Substitutions in a minibinder against a BsuPI domain protein

The target was the intracellular proteinase inhibitor BsuPI domain-containing protein from Bacillaceae.

Target sequence: MKKSLSFILCILLLAACGQEPSPNKGSDDKPVNIDKSTNRINDASLTSSLVQKNKVENDYLFVYTVENETAKPIKLTFNSGQTFDYILKDQAGKTIIQYSEGKSFIQVITEKELVKGAQLTHDIHLKDLEPGEYTLEAWLTAKGVKDDSRKKIQFKVD

Starting binder: QPPYFYFKIDDELLEYFEEFQENLGDPEKPREIFEQMYEYLKEKGDDENVRRLEEFFYYYFNQ

Predicted starting complex, target first:
């Protein structure tokens, strides 16, 4: 029911409720090195993990985390409300679930600076899977970082 | 030309946008999340993002 949605004026009234600052995580231990190898782009140094957590009944939980391990901030530009995606495939390679499928994403462009050591984290819930073996892959949708942020995990449902 | 809403965001505001995105079908939560975003930005003194958020609210709820 959206009967009160035409009352955009309500925005100016509600300045109550507590709020918490976001925790910051950072480290400045990295020494400056001159590297003899290729002059690769340091923005390729995003580190990602995709870890299965304890499941509850029919709910398989995964935590997808991306961290900036470089010495410099990385600018992340998201061109819609979608900040990440994932695909679940069965053993035959058939797509079972894609997070973005069938969703409408809000039309916003956001720019976030991910400082050294900072992380982005997403919980992934996969419910009511049939028994079998699966591959889950996740990535950030920020411009130009899909390959650097993608991570896969294989798991079994009994 | 279609409206494009641009925000330069910190961790907290990113979480609000993600939460809003995840709750688009809920009859009440999108409004509650917008109110929290608005309060956060006003307390922070981020007048430009407050103005942009007001425009975004109007667009979203009057489609």
């Amino acid at each position: 029911m959206k009967k009160s949605l035409s009352f955009i004026l309500c925005i100016l009234l509600l300045a109550a409720c507590g709020q918490e600052p976001s925790p910051n995580k950072g480290s400045d231990d990295k020494p400056v090195n001159i590297d003899k190898s290729t002059n690769r782009i340091n923005d390729a140094s995003l580190t990602s993990s995709l870890v299965q957590k304890n499941k509850v009944e029919n709910d398989y939980l995964f935590v997808y985390t991306v961290e900036n391990e470089t010495a410099k901030p990385i600018k992340l530009t998201f061109n819609s409300g979608q900040t990440f995606d994932y695909i679940l495939k069965d053993q035959a390679g058939k797509t079972i679930i894609q997070y973005s499928e069938g969703k409408s994403f809000i039309q916003v462009i956001t720019e976030k600076e991910l400082v050294k050591g900072a992380q982005l984290t997403h919980d992934i819930h996969l419910k009511d899977l049939e028994p079998g073996e699966y591959t889950l892959e996740a990535w950030l949708t920020a411009k130009g970082v899909k390959d650097d942020s993608r991570k896969k995990i294989q798991f079994k449902v009994d | 030309q279609p409206p494009y809403f641009y925000f330069k965001i910190d961790d907290e505001l990113l979480e609000y946008f993600e939460e809003f995105q995840e709750n688009l079908g809920d009859p009440e939560k999108p409004r509650e999340i917008f109110e929290q975003m608005y309060e956060y930005l006003k307390e922070k003194g981020d007048d430009e993002n407050v103005r942009r958020l007001e425009e975004f609210f109007y667009y979203y709820f009057n489609q």

All structures and binding outcomes described here were predicted by computation, and none was measured in an experiment.

The first design made two substitutions in the starting binder, which served as the baseline: Y40E in helix 2 and F61Y in helix 3. Neither original residue had a steady contact with the target. The pair scored far below the baseline, and no reliable binding arrangement was predicted. Damage to the binder's own fold was one possible cause.

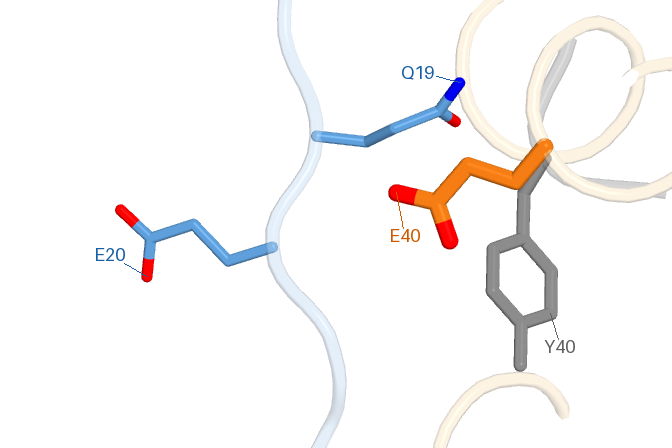
Y40E on the baseline pose near target Q19 and E20, with the old side chain gray, the new one orange and target residues blue. These views use one predicted model apiece and draw its polar contacts as dashes; a bond that most other predictions lack is treated as absent in the text.

F61W replaced the same non-contacting phenylalanine with the larger tryptophan. This design scored about level with the baseline and was not kept. The binder shifted, but W61 made no lasting contact either, suggesting that extra aromatic bulk was tolerated here without being useful.

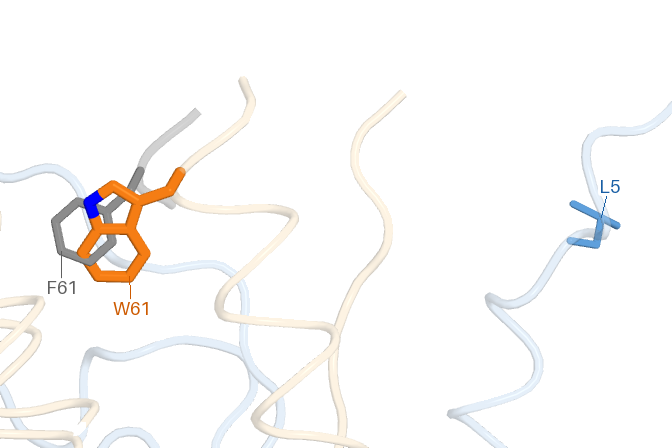
F61W, shown with target L5.

Next came F7V in the binder's strand and E22I in helix 1. F7 had packed against target V108 and formed backbone hydrogen bonds with I109 and E111, while E22 had no steady partner. The result fell far below the baseline, and the binder could not be placed with confidence. Valine generally suits strands, so the lost ring seemed a likelier problem than backbone preference, although E22I may have contributed.

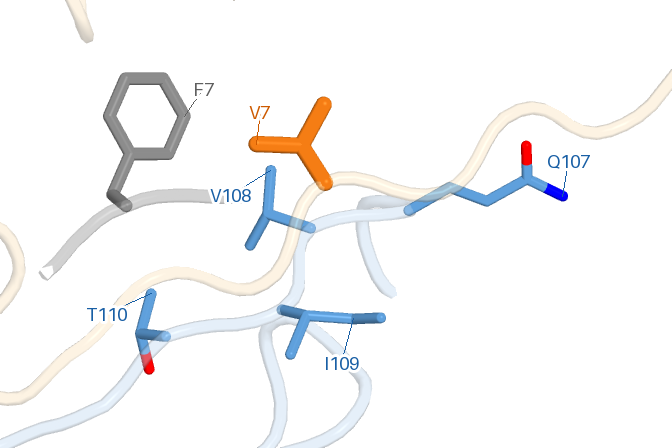
F7V on the baseline pose, with target Q107, V108, I109 and T110.

F7L alone exchanged the ring beside target V108 for leucine. It scored below the baseline, again without a dependable pose. A hydrophobic side chain was apparently not enough, and the broad face of phenylalanine may have helped seat the strand against the target.

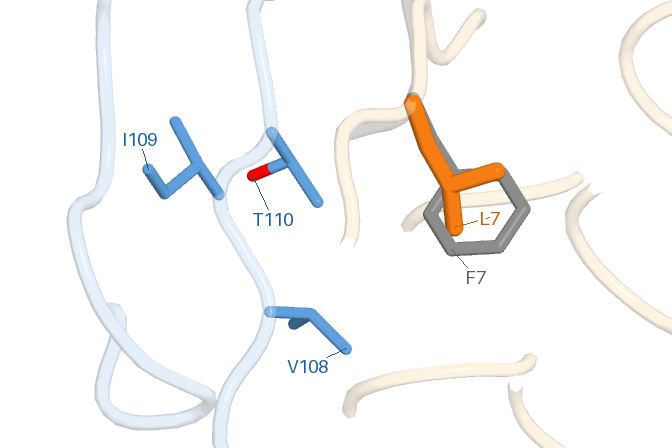
F7L on the baseline pose, with target V108, I109 and T110.

Y40F removed only the hydroxyl from a helix 2 tyrosine that had no persistent target contact. The design scored far below the baseline, and its placement was uncertain. Interface contacts did not explain this. Since both designs lacking Y40 fared badly, the whole tyrosine may have supported the binder's fold.

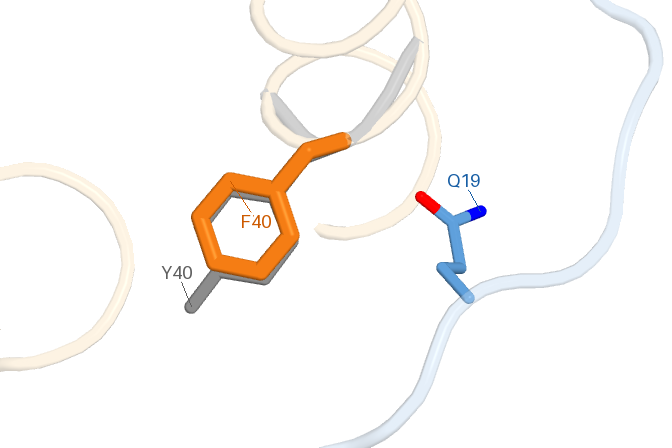
Y40F on the baseline pose, near target Q19.

In helix 1, Q21K replaced a glutamine that lay against target G81 and F105 and hydrogen-bonded to the backbone of S104 and I106. It landed far below the baseline, with no convincing complex. A glutamine amide can both donate and accept hydrogen bonds, whereas lysine's charged tip only donates, so lysine probably matched this stretch of backbone poorly.

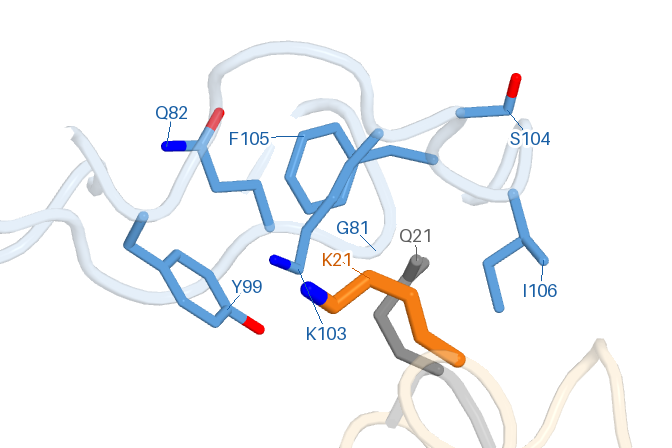
Q21K on the baseline pose, with target G81, Y99, S104, F105 and I106.

F56E put a carboxylate in helix 3 where a phenylalanine had rested on target V108. This scored far below the baseline and left the binding mode unresolved. Burying a charge against valine would cost favorable interactions with water, a likely reason for the loss.

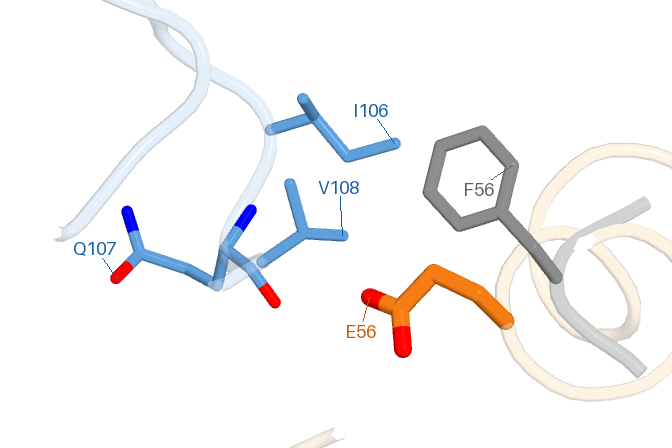
F56E beside target I106, Q107 and V108.

Another design combined F17L in helix 1 with E39M in helix 2. F17 had touched target I106, V108 and T110, and E39 had no regular contact. The pair scored roughly even with the baseline, which was retained. In a shifted pose, L17 reached only I106, and binder Q21 traded its hydrogen bond to the backbone of target S104 for one to G81. Leucine appeared tolerable, though compensation by E39M could not be excluded.

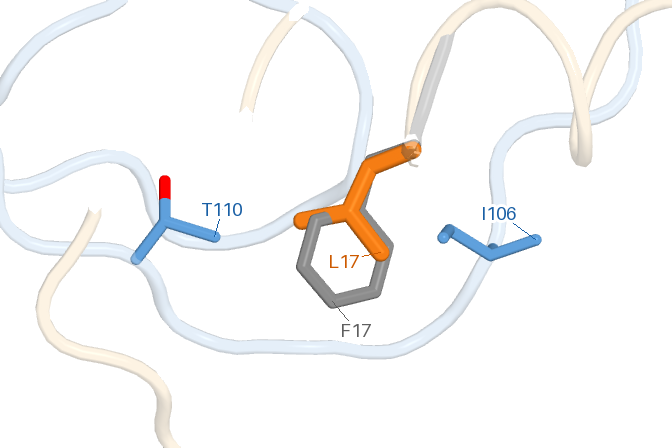
F17L with target I106 and T110, the old binder overlaid on the new pose.

I9F and L14I altered the loop after the binder's strand and the adjoining helix. Both original residues had contacted target K112, and I9 also met T110 and formed a backbone hydrogen bond with E111. Together the substitutions scored far below the baseline, and no trustworthy pose emerged. Phenylalanine may have crowded the junction, or the beta-branched isoleucine may have strained the helix.

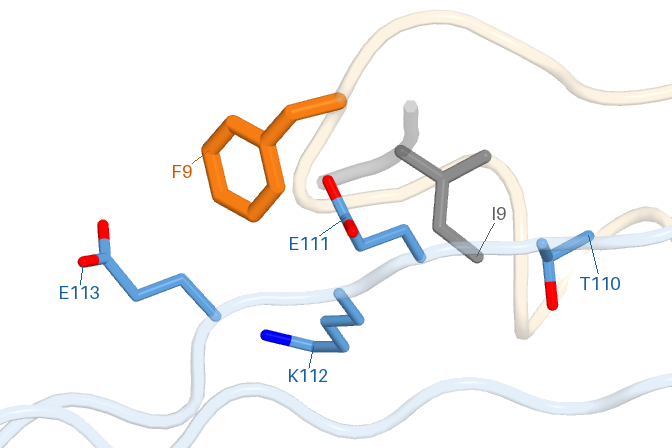
I9F on the baseline pose, with target T110, E111, K112 and E113.

K8Y changed a strand residue that only grazed target E111. The design came in below the baseline. Y8 did pack against E111, and the binder moved, but the added contact did not explain the decline. Perhaps lysine's positive charge had better suited the nearby glutamate.

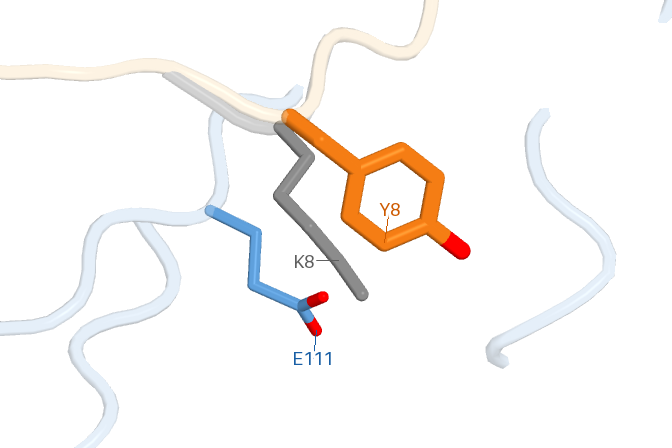
K8Y with target E111, the old binder overlaid on the new pose.

F56Y added a hydroxyl to the helix 3 ring lying against target V108. It scored above the baseline and was carried forward. Y56 kept the V108 contact in an adjusted pose, with no new hydrogen bond to account for the gain. Tyrosine may have suited a partly exposed site by preserving the packing while offering water a polar tip.

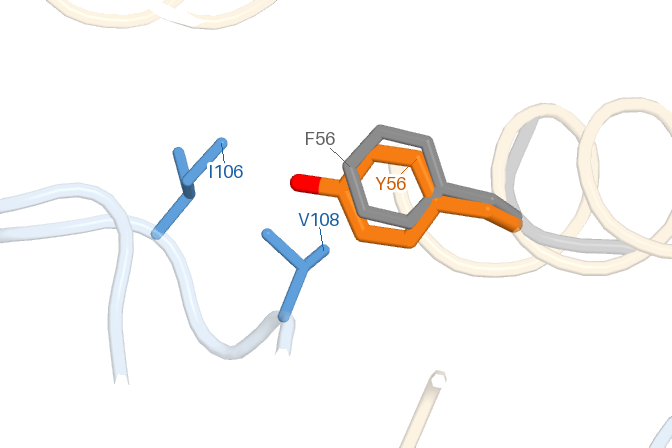
F56Y with target I106 and V108, the old binder overlaid on the new pose.

On this new baseline, N62L replaced an asparagine near the end of helix 3 that had no steady target partner. The score dropped below the baseline. L62 found no partner either, while the binder moved and its E35 met target F7. An exposed leucine may have been unfavorable, but the contacts gave no clear cause.

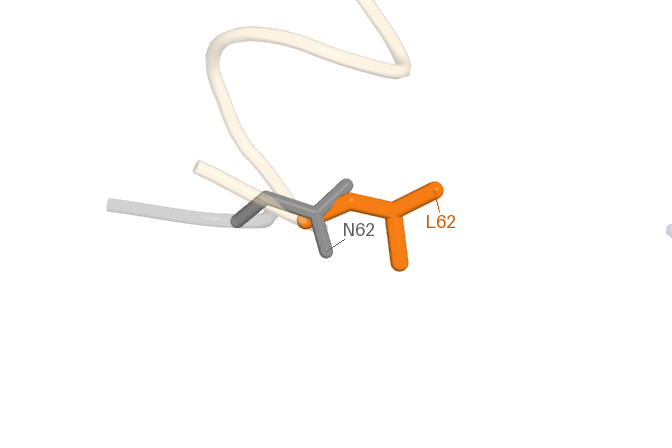
N62L, the old binder overlaid on the new pose, with no target residue close enough to draw.

E12Q neutralized a helix 1 glutamate with no sustained target contact. Scoring above the baseline, it joined F56Y in the designs that followed. Q12 stayed off the interface, but the pose changed: binder Q21 gained packing on target I106 and switched a hydrogen bond from the backbone of S104 to that of G81, while binder F17 lost target V108. The benefit was presumably indirect, perhaps from less charge repulsion within a very acidic helix.

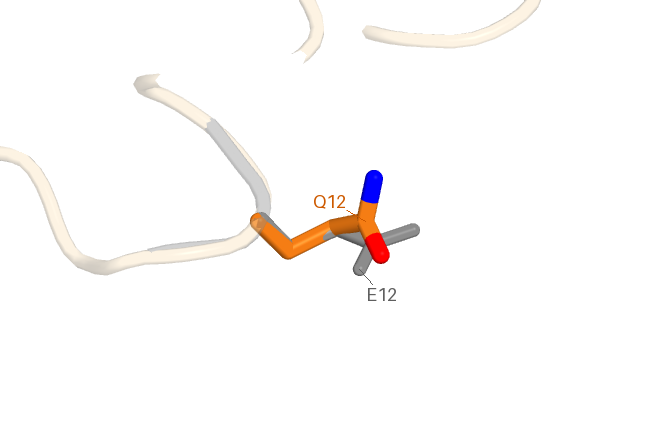
E12Q, the old binder overlaid on the new pose, with no target residue in drawing range.

L24A shortened a binder loop residue that leaned on target I106, and it came with R31K at a non-contacting position in helix 2. This design scored below the baseline. A24 hardly reached I106, binder F17 moved from target I106 to V108, and binder Q21 bonded to target S104 again in place of G81. Poorer hydrophobic cover of I106 was a plausible cause, though the effect of R31K was not separated.

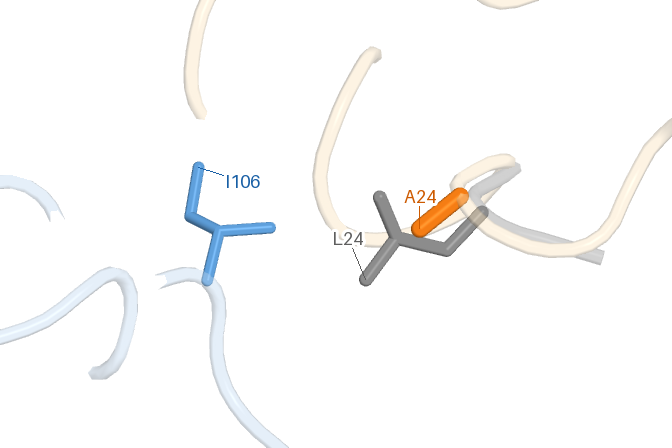
L24A with target I106, the old binder overlaid on the new pose.

L14K and F17Y both made helix 1 more polar. L14 had packed against target K112, and F17 against I106 and T110. The combination scored far below the baseline, with no credible docking arrangement. The new lysine may have repelled K112, or the tyrosine hydroxyl may have been buried without a partner.

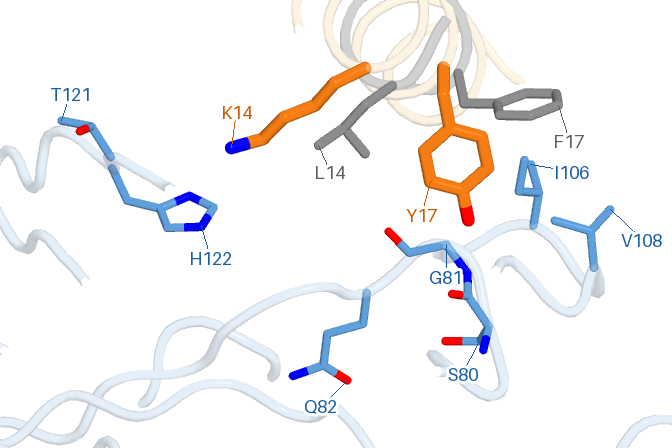
F17Y and L14K on the baseline pose, with target G81, I106, V108 and H122.

P2T and I9V changed the loops on either side of the binder's strand. P2 had only brushed target Q107, while I9 contacted T110 and K112 and shared a backbone hydrogen bond with E111. The design scored above the baseline, and both substitutions were kept.

V9 preserved the contacts of I9, and T2 packed against target Q107. Binder Y4 also reached Q107, binder F5 gained a backbone hydrogen bond to it, and binder D11 settled against target K112. Meanwhile, binder F17 lost target I106, and binder Q21 lost its bond to target G81. Removing a rigid proline may have let the strand pairing extend, although neither substitution was tested alone.

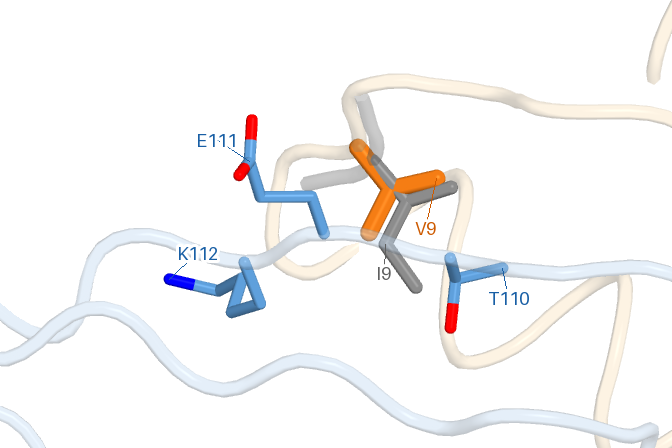
I9V beside target T110, E111 and K112.

T2P restored proline where threonine had touched target Q107, and L24A again trimmed the leucine against target I106. The result was below the baseline. P2 still packed on Q107, but A24 made only glancing contact with I106. Binder F5 lost its backbone bond to target Q107, and binder L14 left target T110. Shorter strand pairing and thinner cover of I106 could each have contributed.

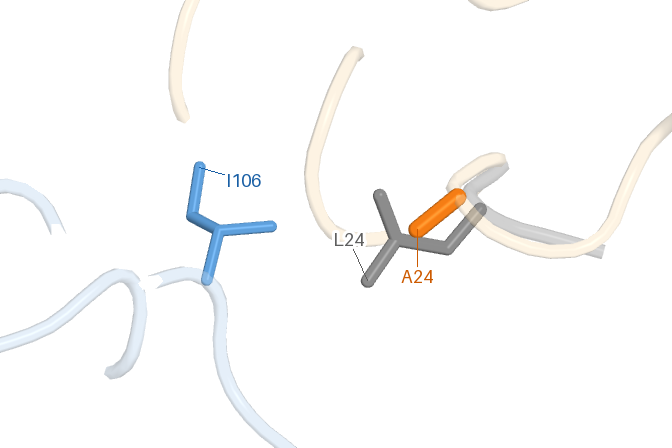
L24A beside target I106, the old binder superposed on the new pose.

Y56M exchanged the ring on target V108 for a flexible methionine. It scored far below the baseline. M56 lost V108 and merely skimmed I106. In the shifted complex, binder Y60 met target I106 and hydrogen-bonded to the backbone of Q107, but binder L14 and Q21 lost their packing on target T110 and I106, respectively. Together with F56E and F56Y, this suggested that position 56 needed an aromatic ring.

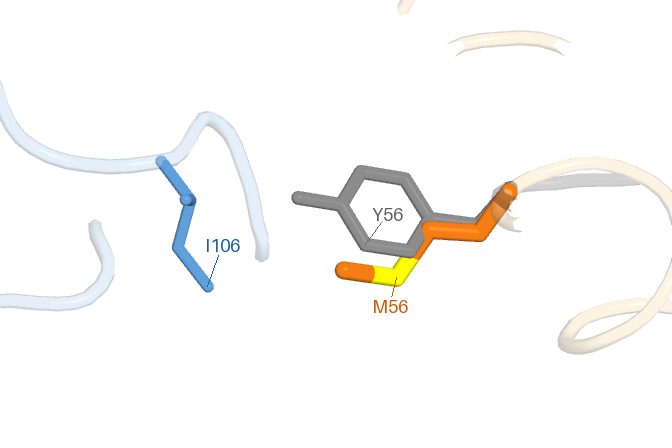
Y56M with target I106, the old binder overlaid on the new pose.

Q21E put an acid of similar shape in place of the glutamine that contacted target G81, F105 and I106 and bonded to the backbone of S104 and I106. The design scored far below the baseline. E21 kept the packing and the I106 bond but lost the S104 bond. Binder Y4 and F5 also lost their links to target Q107, as did binder L14 to target T110. A charged glutamate side chain cannot donate a hydrogen bond, so this result and Q21K pointed to a need for a neutral group able to both donate and accept.

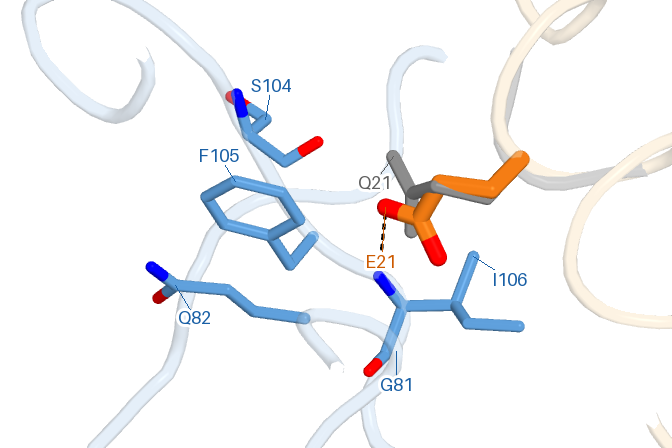
Q21E with target G81, Q82, S104, F105 and I106, the old binder overlaid on the new pose.

The best design overall carried P2T, I9V, E12Q and F56Y. It scored far above the starting binder, and its interface was predicted with confidence.

Final binder: QTPYFYFKVDDQLLEYFEEFQENLGDPEKPREIFEQMYEYLKEKGDDENVRRLEEYFYYYFNQ

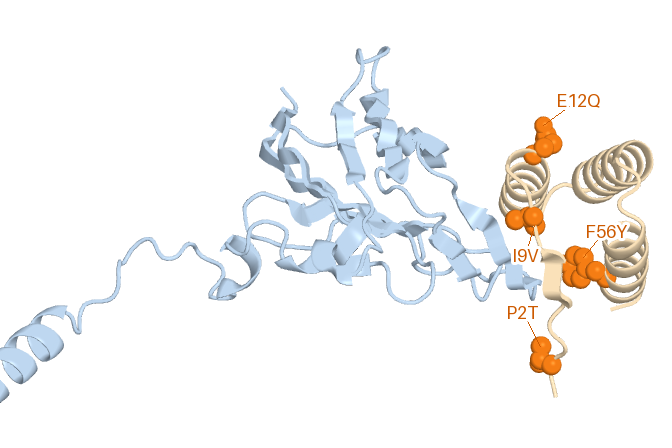
The final complex, with the target pale blue, the binder pale orange and side chains that differ from the start as orange spheres.

The predictions favored a binder whose strand paired, through the backbone of F5 and F7, with target Q107, I109 and E111. Around that pairing they favored hydrophobic cover: phenylalanine at binder position 7 and an aromatic ring, preferably tyrosine, at 56 against target V108; binder F20 and L24 against target I106; and binder V9, L14 and F17 against target T110. The preferred polar contacts included glutamine at binder position 21, bonded to the backbone of target S104 and I106, and a salt bridge from binder D11 to target K112. Threonine at binder position 2 accompanied the longer pairing, while away from the interface the binder did best with glutamine at 12 and tyrosine at 40.

The predictions argued against a charge at binder position 21 and against removing the rings at 7 or 56. With less certainty, because the substitutions came in pairs, they also disfavored bulk at 9, added polarity at 14 and 17, and alanine at 24.